# Designing a minibinder for a Bacteroidota biotin carboxyl carrier protein

The target is the biotin carboxyl carrier protein subunit of acetyl-CoA carboxylase from Bacteroidota.

Target sequence: MKKKENKLEKLNINYSEYTTRLSSKFKERVSYKPVDKTRLMSFIPGTIIEILIAEGDKVCKGDEILVLEAMKMKNRIKSPVEGLVKSINVELNEKVPKGKVLIEIDLEA

Starting binder: SPPPPYFYAPDPNGNIWLIQASPEFARLAETMPFREAFQEAIRRYREQGREDMARMYEEMYRRIYENQ

A model of the two together, with the target as the first chain:
């Protein structure tokens, strides 16, 4: 019948469906320890100029987590998922190459 | 100043890639699925002689969609 609601959410369509599937898996395994996490990785080389979260923080989708300066532009990166910040794999003023893991988020939290 | 656009691209391993898109890719992505938008952008960059851009978008395409 109907496909997408509108184009405004196209950028996050795959992300929403991905998050929903992971949540269903966790619900089926309530008696087991949480194992699902996701890594936010960067194809964008650049410099970390702000880190707005700490390990152990709970983040919601859309929360600002860090600022990555690339090609003289400051990108305020938002969390694509809801979860618990498990690790922050970058430091302030670090020059990150392509393929660098920026943060890990535990989706069970 | 306005922030440049970026996208979230999940891969088959459960990771999420942060990618920064050119204005041309962003326009294509508004009219077609991401996979097709990558392919069209690569074709257009090659037709324009912009080989560095074409190679960049091919690398992203392979990493995201071909488990490379």
């Amino acid at each position: 019948m109907k496909k997408k609601e509108n184009k405004l959410e196209k950028l996050n369509i795959n992300y929403s469906e991905y998050t929903t599937r992971l949540s269903s898996k966790f619900k089926e395994r309530v008696s087991y320890k949480p194992v699902d996490k996701t890594r936010l990785m960067s194809f964008i080389p650049g410099t970390i100029i702000e880190i707005l979260i700490a390990e152990g923080d709970k983040v919601c989708k859309g929360d600002e987590i860090l600022v990555l300066e690339a090609m003289k532009m400051k990108n305020r990166i938002k969390s694509p998922v809801e979860g618990l910040v498990k690790s922050i794999n970058v430091e302030l003023n670090e020059k990150v190459p392509k393929g660098k893991v920026l943060i890990e988020i535990d989706l069970e939290a | 100043s306005p922030p440049p656009p970026y996208f979230y691209a999940p891969d088959p391993n459960g990771n999420i890639w942060l990618i920064q898109a050119s204005p041309e890719f962003a326009r294509l992505a508004e009219t077609m699925p991401f996979r097709e938008a990558f392919q069209e952008a690569i074709r257009r960059y090659r037709e324009q002689g912009r080989e560095d851009m074409a190679r960049m978008y091919e690398e992203m395409y392979r990493r995201i969609y071909e488990n490379q």

All structures and binding effects described here come from a predictive model, not from experiment.

## Round 1: N15Y

N15Y is predicted to destabilize the complex severely. Asn15, on the binder's second strand, lies against target Arg39 and Met41. With tyrosine there, the model cannot place the binder reliably, perhaps because the ring is too bulky for that spot.

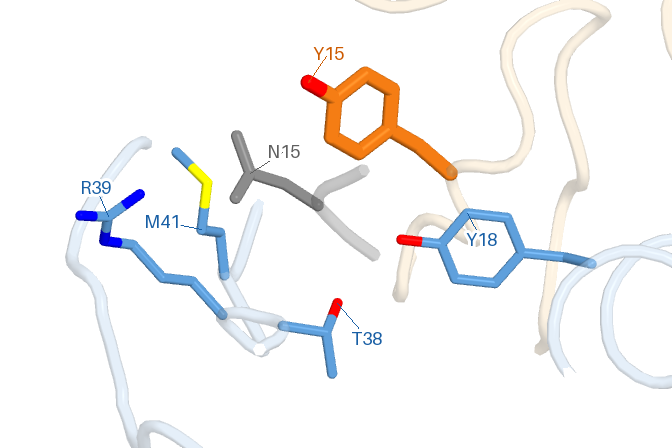
N15Y overlaid on the earlier pose near target Arg39 and Met41, with the old side chain gray, the new one orange and target residues blue. Each close-up shows one of several predicted models, with close polar atoms joined by dashes; some don't hold up in repeat predictions, and the text doesn't count them.

## Round 2: L18A

With L18A, predicted affinity falls steeply. Binder Leu18 pairs its backbone with target Met41 and Phe43 and rests its side chain against Ile44 and Ile77. The alanine variant has no dependable binding mode, suggesting that the strand pairing needs hydrophobic support.

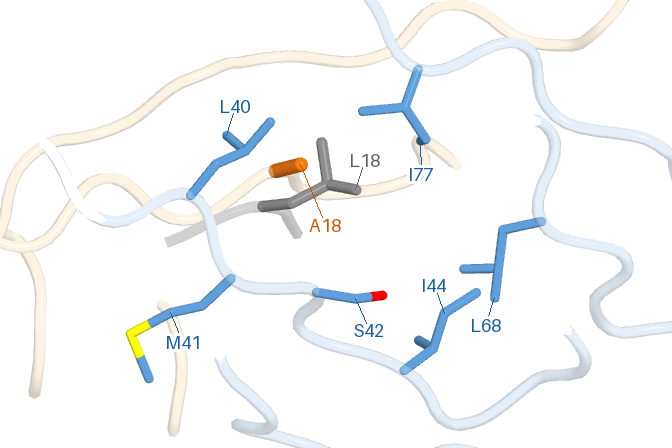
L18A among target Leu40, Ile44, Leu68 and Ile77.

## Round 3: W17I and L18Y

Together, W17I and L18Y are expected to hurt badly. Binder Trp17 spans target Met41, Ser42, Phe43 and Gly99. Isoleucine offers less surface, while tyrosine brings a large, polar-tipped ring to Leu18's hydrophobic site. The binder's placement becomes uncertain, and either change could be responsible.

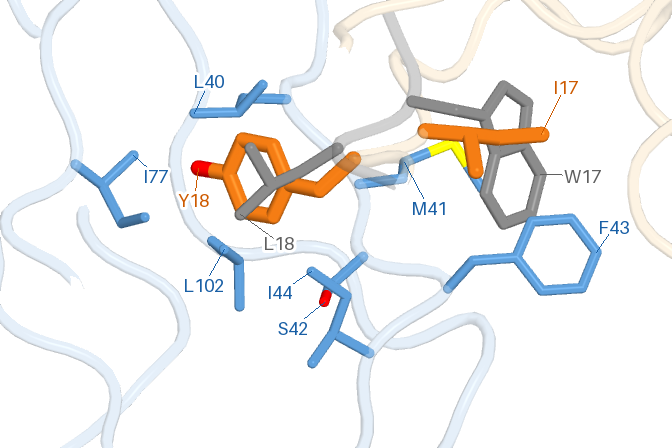
W17I and L18Y superimposed on the earlier pose, near target Met41, Phe43, Ile44 and Ile77.

## Round 4: L18R

L18R makes the design far less likely to bind, by the model. No convincing complex emerges, plausibly because arginine brings a charge to where leucine meets target Ile44 and Ile77.

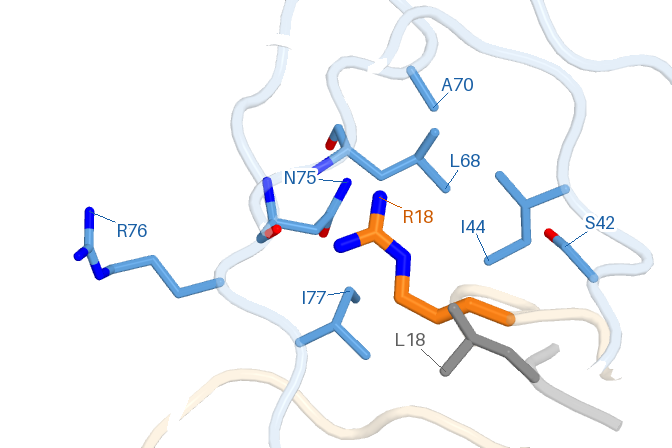
L18R overlaid on the earlier pose beside target Ile44, Leu68 and Ile77.

## Round 5: A26Y

A26Y is expected to enhance affinity, and this variant becomes the incumbent. Ala26, in the binder's first helix, has no consistent contact, whereas tyrosine reaches target Met73. Aromatic rings suit methionine's polarizable sulfur, which may account for the gain.

The binder also repositions. Its Tyr8 meets target Tyr15, and its Asn13 and Gly14 backbones hydrogen-bond to Arg39, while its Leu18 and Gln20 leave Ile44.

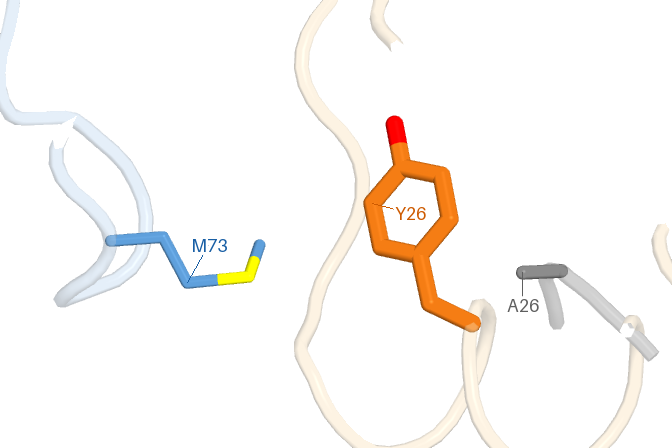
A26Y next to target Met73.

## Round 6: Y6F

Predicted affinity decreases sharply with Y6F. Tyr6, on the binder's first strand, touches target Ile77 and hydrogen-bonds to the Lys78 backbone. Phenylalanine lies along Asn75, Arg76 and Ile77 without that bond. The binder moves, losing the Arg39 bonds from Asn13 and Gly14 but gaining contact with target Leu40 and Ile44. The cost may reflect this rearrangement rather than the hydroxyl alone.

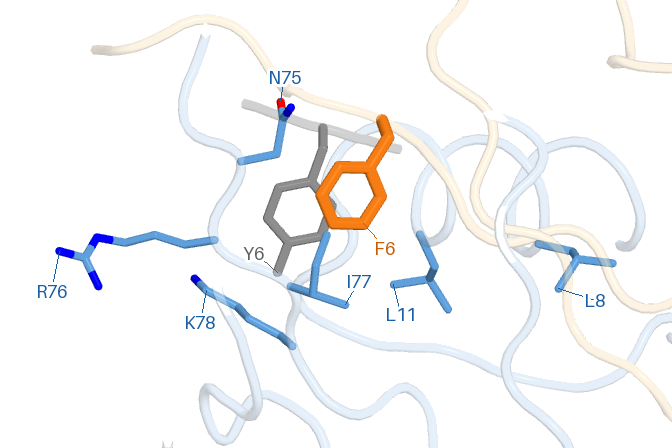
Y6F near target Asn75, Arg76, Ile77 and Lys78.

## Round 7: F7H

F7H is expected to reduce affinity. Binder Phe7 leans on target Leu11, a contact the more polar histidine does not maintain. As the binder resettles, its Tyr8 trades target Tyr15 for Leu40, and the Arg39 bonds from Asn13 and Gly14 disappear. Which loss matters is unclear.

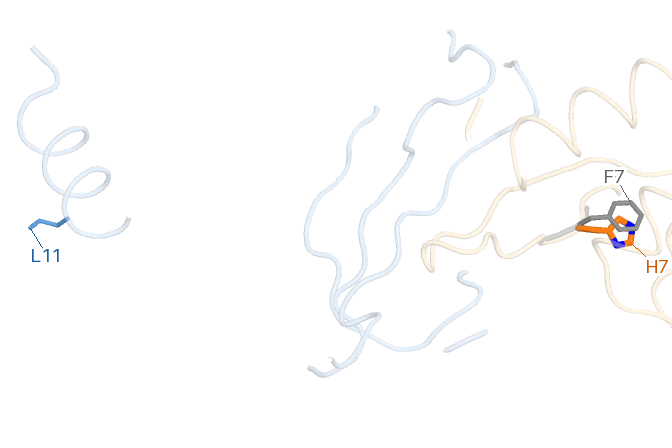
F7H beside target Leu11.

## Round 8: P23L

P23L is predicted to destabilize the complex greatly. Pro23, in the binder's first helix, touches target Met73, but leucine finds no lasting partner. The binder shifts, separating its Tyr8 and Pro10 from target Tyr15 and Tyr18. Proline's rigidity may help set the helix against the target.

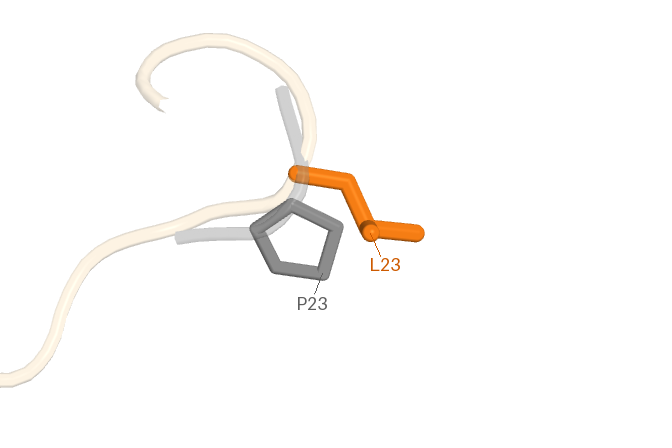
P23L, with the old binder laid onto the new pose and no target residue close enough to draw.

## Round 9: I19A and E59K

The pair I19A and E59K is expected to hurt. Binder Ile19, on the second strand, and Glu59, on the third helix, both contact target Phe43, and Glu59 forms a salt bridge with Lys98. The replacements only graze Phe43, and the bridge is gone. Reduced hydrophobic cover and charge repulsion are both plausible causes, and this round cannot separate them.

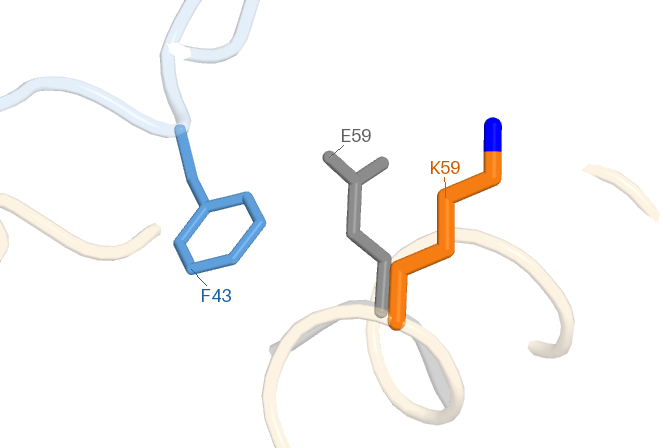
E59K near target Phe43, with the old binder laid onto the new pose.

## Round 10: Y6F and F7A

Predicted affinity increases when Y6F is combined with F7A, and both mutations join A26Y in the new incumbent. Binder Phe6 contacts target Asn75 and Ile77 without the bond to Lys78, and Ala7 gives up Leu11. The binder settles differently, bringing its Pro5 onto target Met71 and Met73 and its Tyr8 onto Ile77.

Since Y6F alone fares badly, Ala7 makes the difference in this background, perhaps by giving the strand room to reseat. The Leu11 contact is evidently dispensable here, as are the Arg39 bonds from binder Asn13 and Gly14, which vanish again.

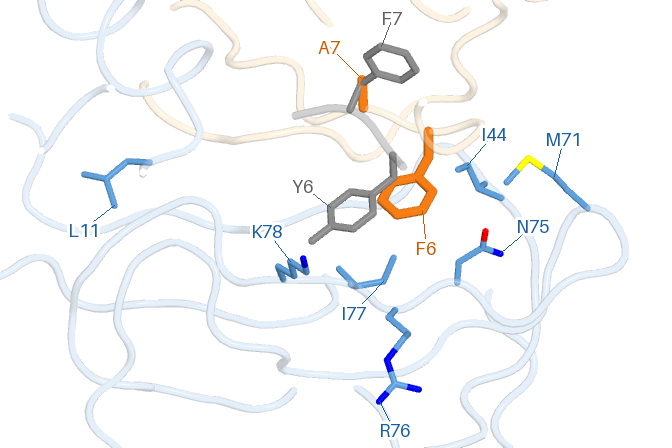
Y6F and F7A with target Leu11, Asn75, Ile77 and Lys78.

## Round 11: I19L

By the model, I19L leaves the design much less likely to bind. Binder Ile19 now only brushes target Phe43 and Ile44, yet the leucine variant cannot be docked with confidence. The contacts do not explain this, though isoleucine's β-branching may help hold the strand in shape.

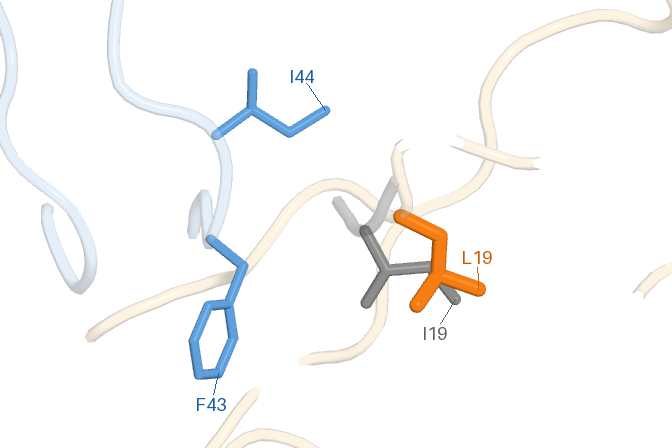
I19L superimposed on the earlier pose near target Phe43 and Ile44.

## Round 12: P5Q

P5Q lowers predicted affinity. Pro5, in the loop before the binder's first strand, sits against target Met71 and Met73, while glutamine only skims Met73. Binder Pro10 and Ile16 also slip off target Tyr15. A compact nonpolar ring probably suits these methionines better than a flexible amide.

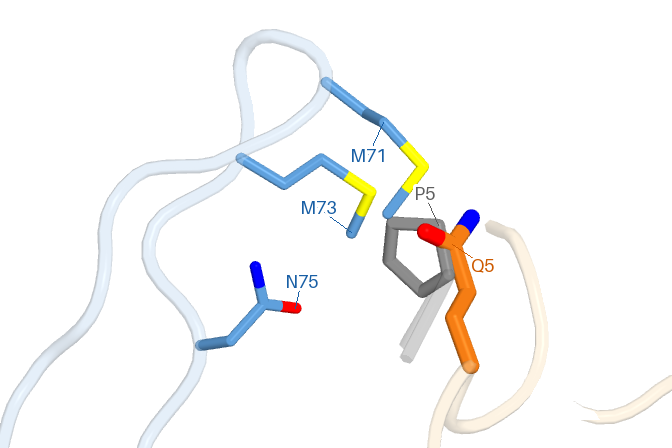
P5Q beside target Met71, Met73 and Asn75.

## Round 13: F6M and L18W

A large drop in predicted affinity follows F6M and L18W. Binder Met6 loses target Ile77 and only brushes Ile44 and Asn75. Trp18 keeps leucine's contacts and extends to Leu68 and Asn75, but binder Pro5 leaves the target methionines and Tyr8 leaves Ile77. The larger ring may displace the first strand, although the two mutations cannot be disentangled.

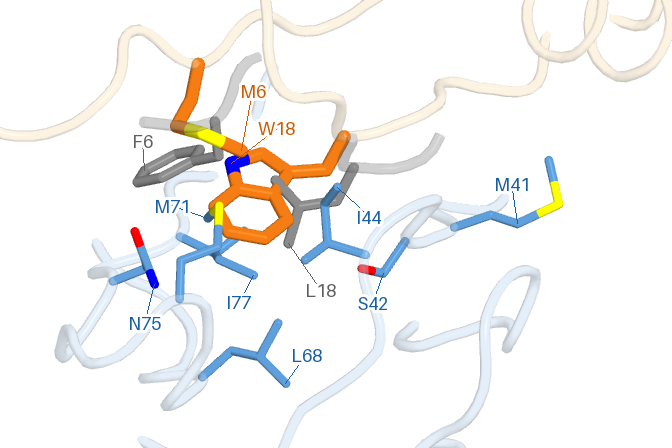
F6M and L18W among target Ile44, Leu68, Asn75 and Ile77.

## Round 14: L18M

L18M is expected to reduce affinity substantially. Methionine retains the backbone bonds and the contacts with target Ser42, Ile44 and Ile77. The losses lie elsewhere, as binder Pro5 parts from Met73 and the Tyr8 ring from Ile77 and Lys78. Hydrophobicity alone seems insufficient, and leucine's branched shape may support the neighboring strand.

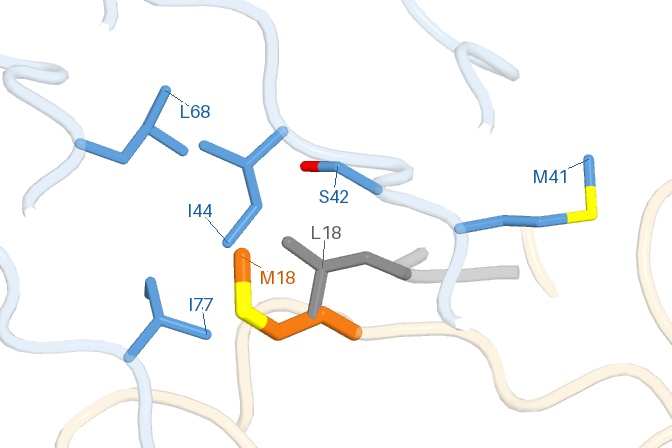
L18M with target Ser42, Ile44, Leu68 and Ile77.

## Round 15: I19P and E59L

Combining I19P with E59L is predicted to be strongly destabilizing. The model finds no trustworthy arrangement. Proline removes a backbone NH from the binder's second strand near target Phe43, and leucine cannot replace Glu59's salt bridge to Lys98. Either could contribute.

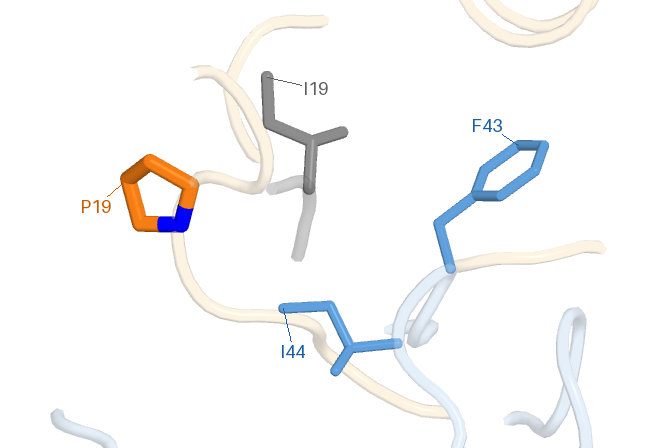
I19P overlaid on the earlier pose near target Phe43 and Ile44.

## Round 16: I16V

With I16V, the design is less likely to bind in the model's view. Valine preserves binder Ile16's backbone bonds to target Arg39 and Met41 and its contacts with Thr38, Leu40 and Pro80, but no longer reaches Tyr15. Binder Tyr8 also loses target Pro80, and Pro5 and Gln20 lose Met71. The extra carbon of isoleucine apparently helps fill this site.

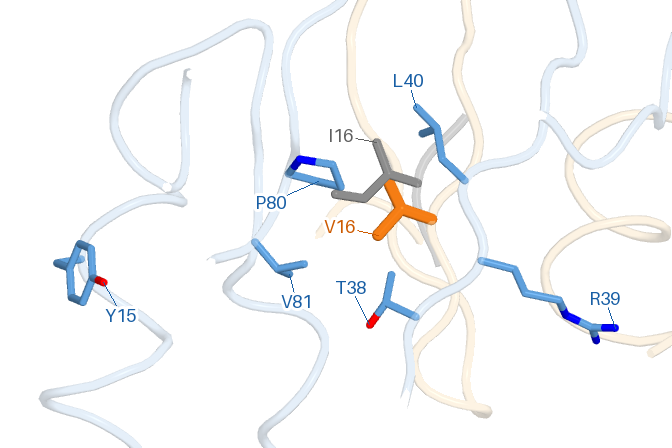
I16V among target Tyr15, Thr38, Leu40 and Pro80.

## Round 17: G14K and Q20D

G14K with Q20D is expected to hurt severely. The backbone of binder Gly14 hydrogen-bonds to target Tyr15 and Thr38, while Gln20 lies against Ile44 and Met71. The variant yields no reliable complex. Lysine may not fit the glycine site, or aspartate may be ill suited to its nonpolar neighbors.

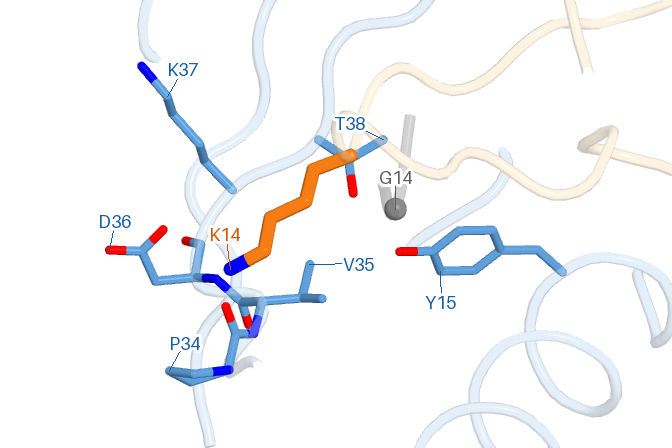
G14K superimposed on the earlier pose near target Tyr15, Lys37 and Thr38.

## What the target wants

The best design is the round 10 incumbent, carrying Y6F, F7A and A26Y, and its predicted affinity is far above that of the start.

Final binder: SPPPPFAYAPDPNGNIWLIQASPEFYRLAETMPFREAFQEAIRRYREQGREDMARMYEEMYRRIYENQ

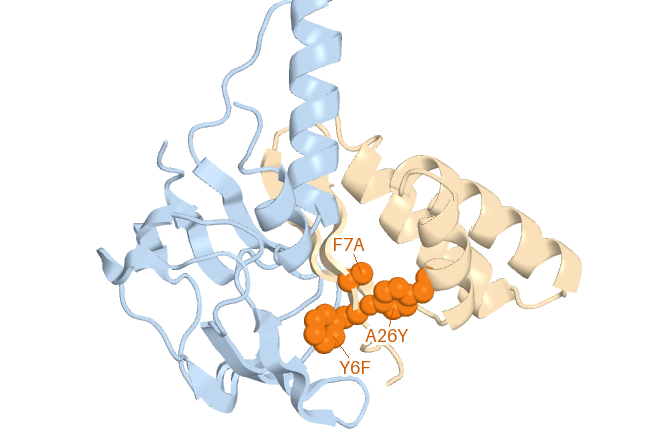
The final complex, with the target pale blue, the binder pale orange and the side chains that differ from the start as orange spheres.

The predictions favor a binder strand that pairs with target Arg39, Met41 and Phe43. On that strand they prefer Ile16, reaching target Tyr15, Leu40 and Pro80, and Leu18, fitted against Ile44 and Ile77. They also favor keeping the small Asn15 and β-branched Ile19. Gly14, Trp17 and Gln20 make contacts worth preserving, though each is changed only alongside another mutation.

Around this core, the model favors binder Pro5 against target Met71 and Met73, Pro23 in the first helix, and Phe6 together with a small Ala7. Binder Tyr8 covers target Ile77 and Pro80, while Glu59, Met60 and Arg63 surround Phe43, with Glu59 bridging to Lys98. Tyr26 is expected to help when introduced, but its Met73 contact is not evident in the final complex.

The changes to avoid, by these predictions, are bulk at binder position 15, shortening at 16, replacing either of those prolines, and smaller, larger or charged residues at 18. Even the conservative swaps I19L and L18M carry large predicted costs, so shape appears to matter as much as hydrophobicity.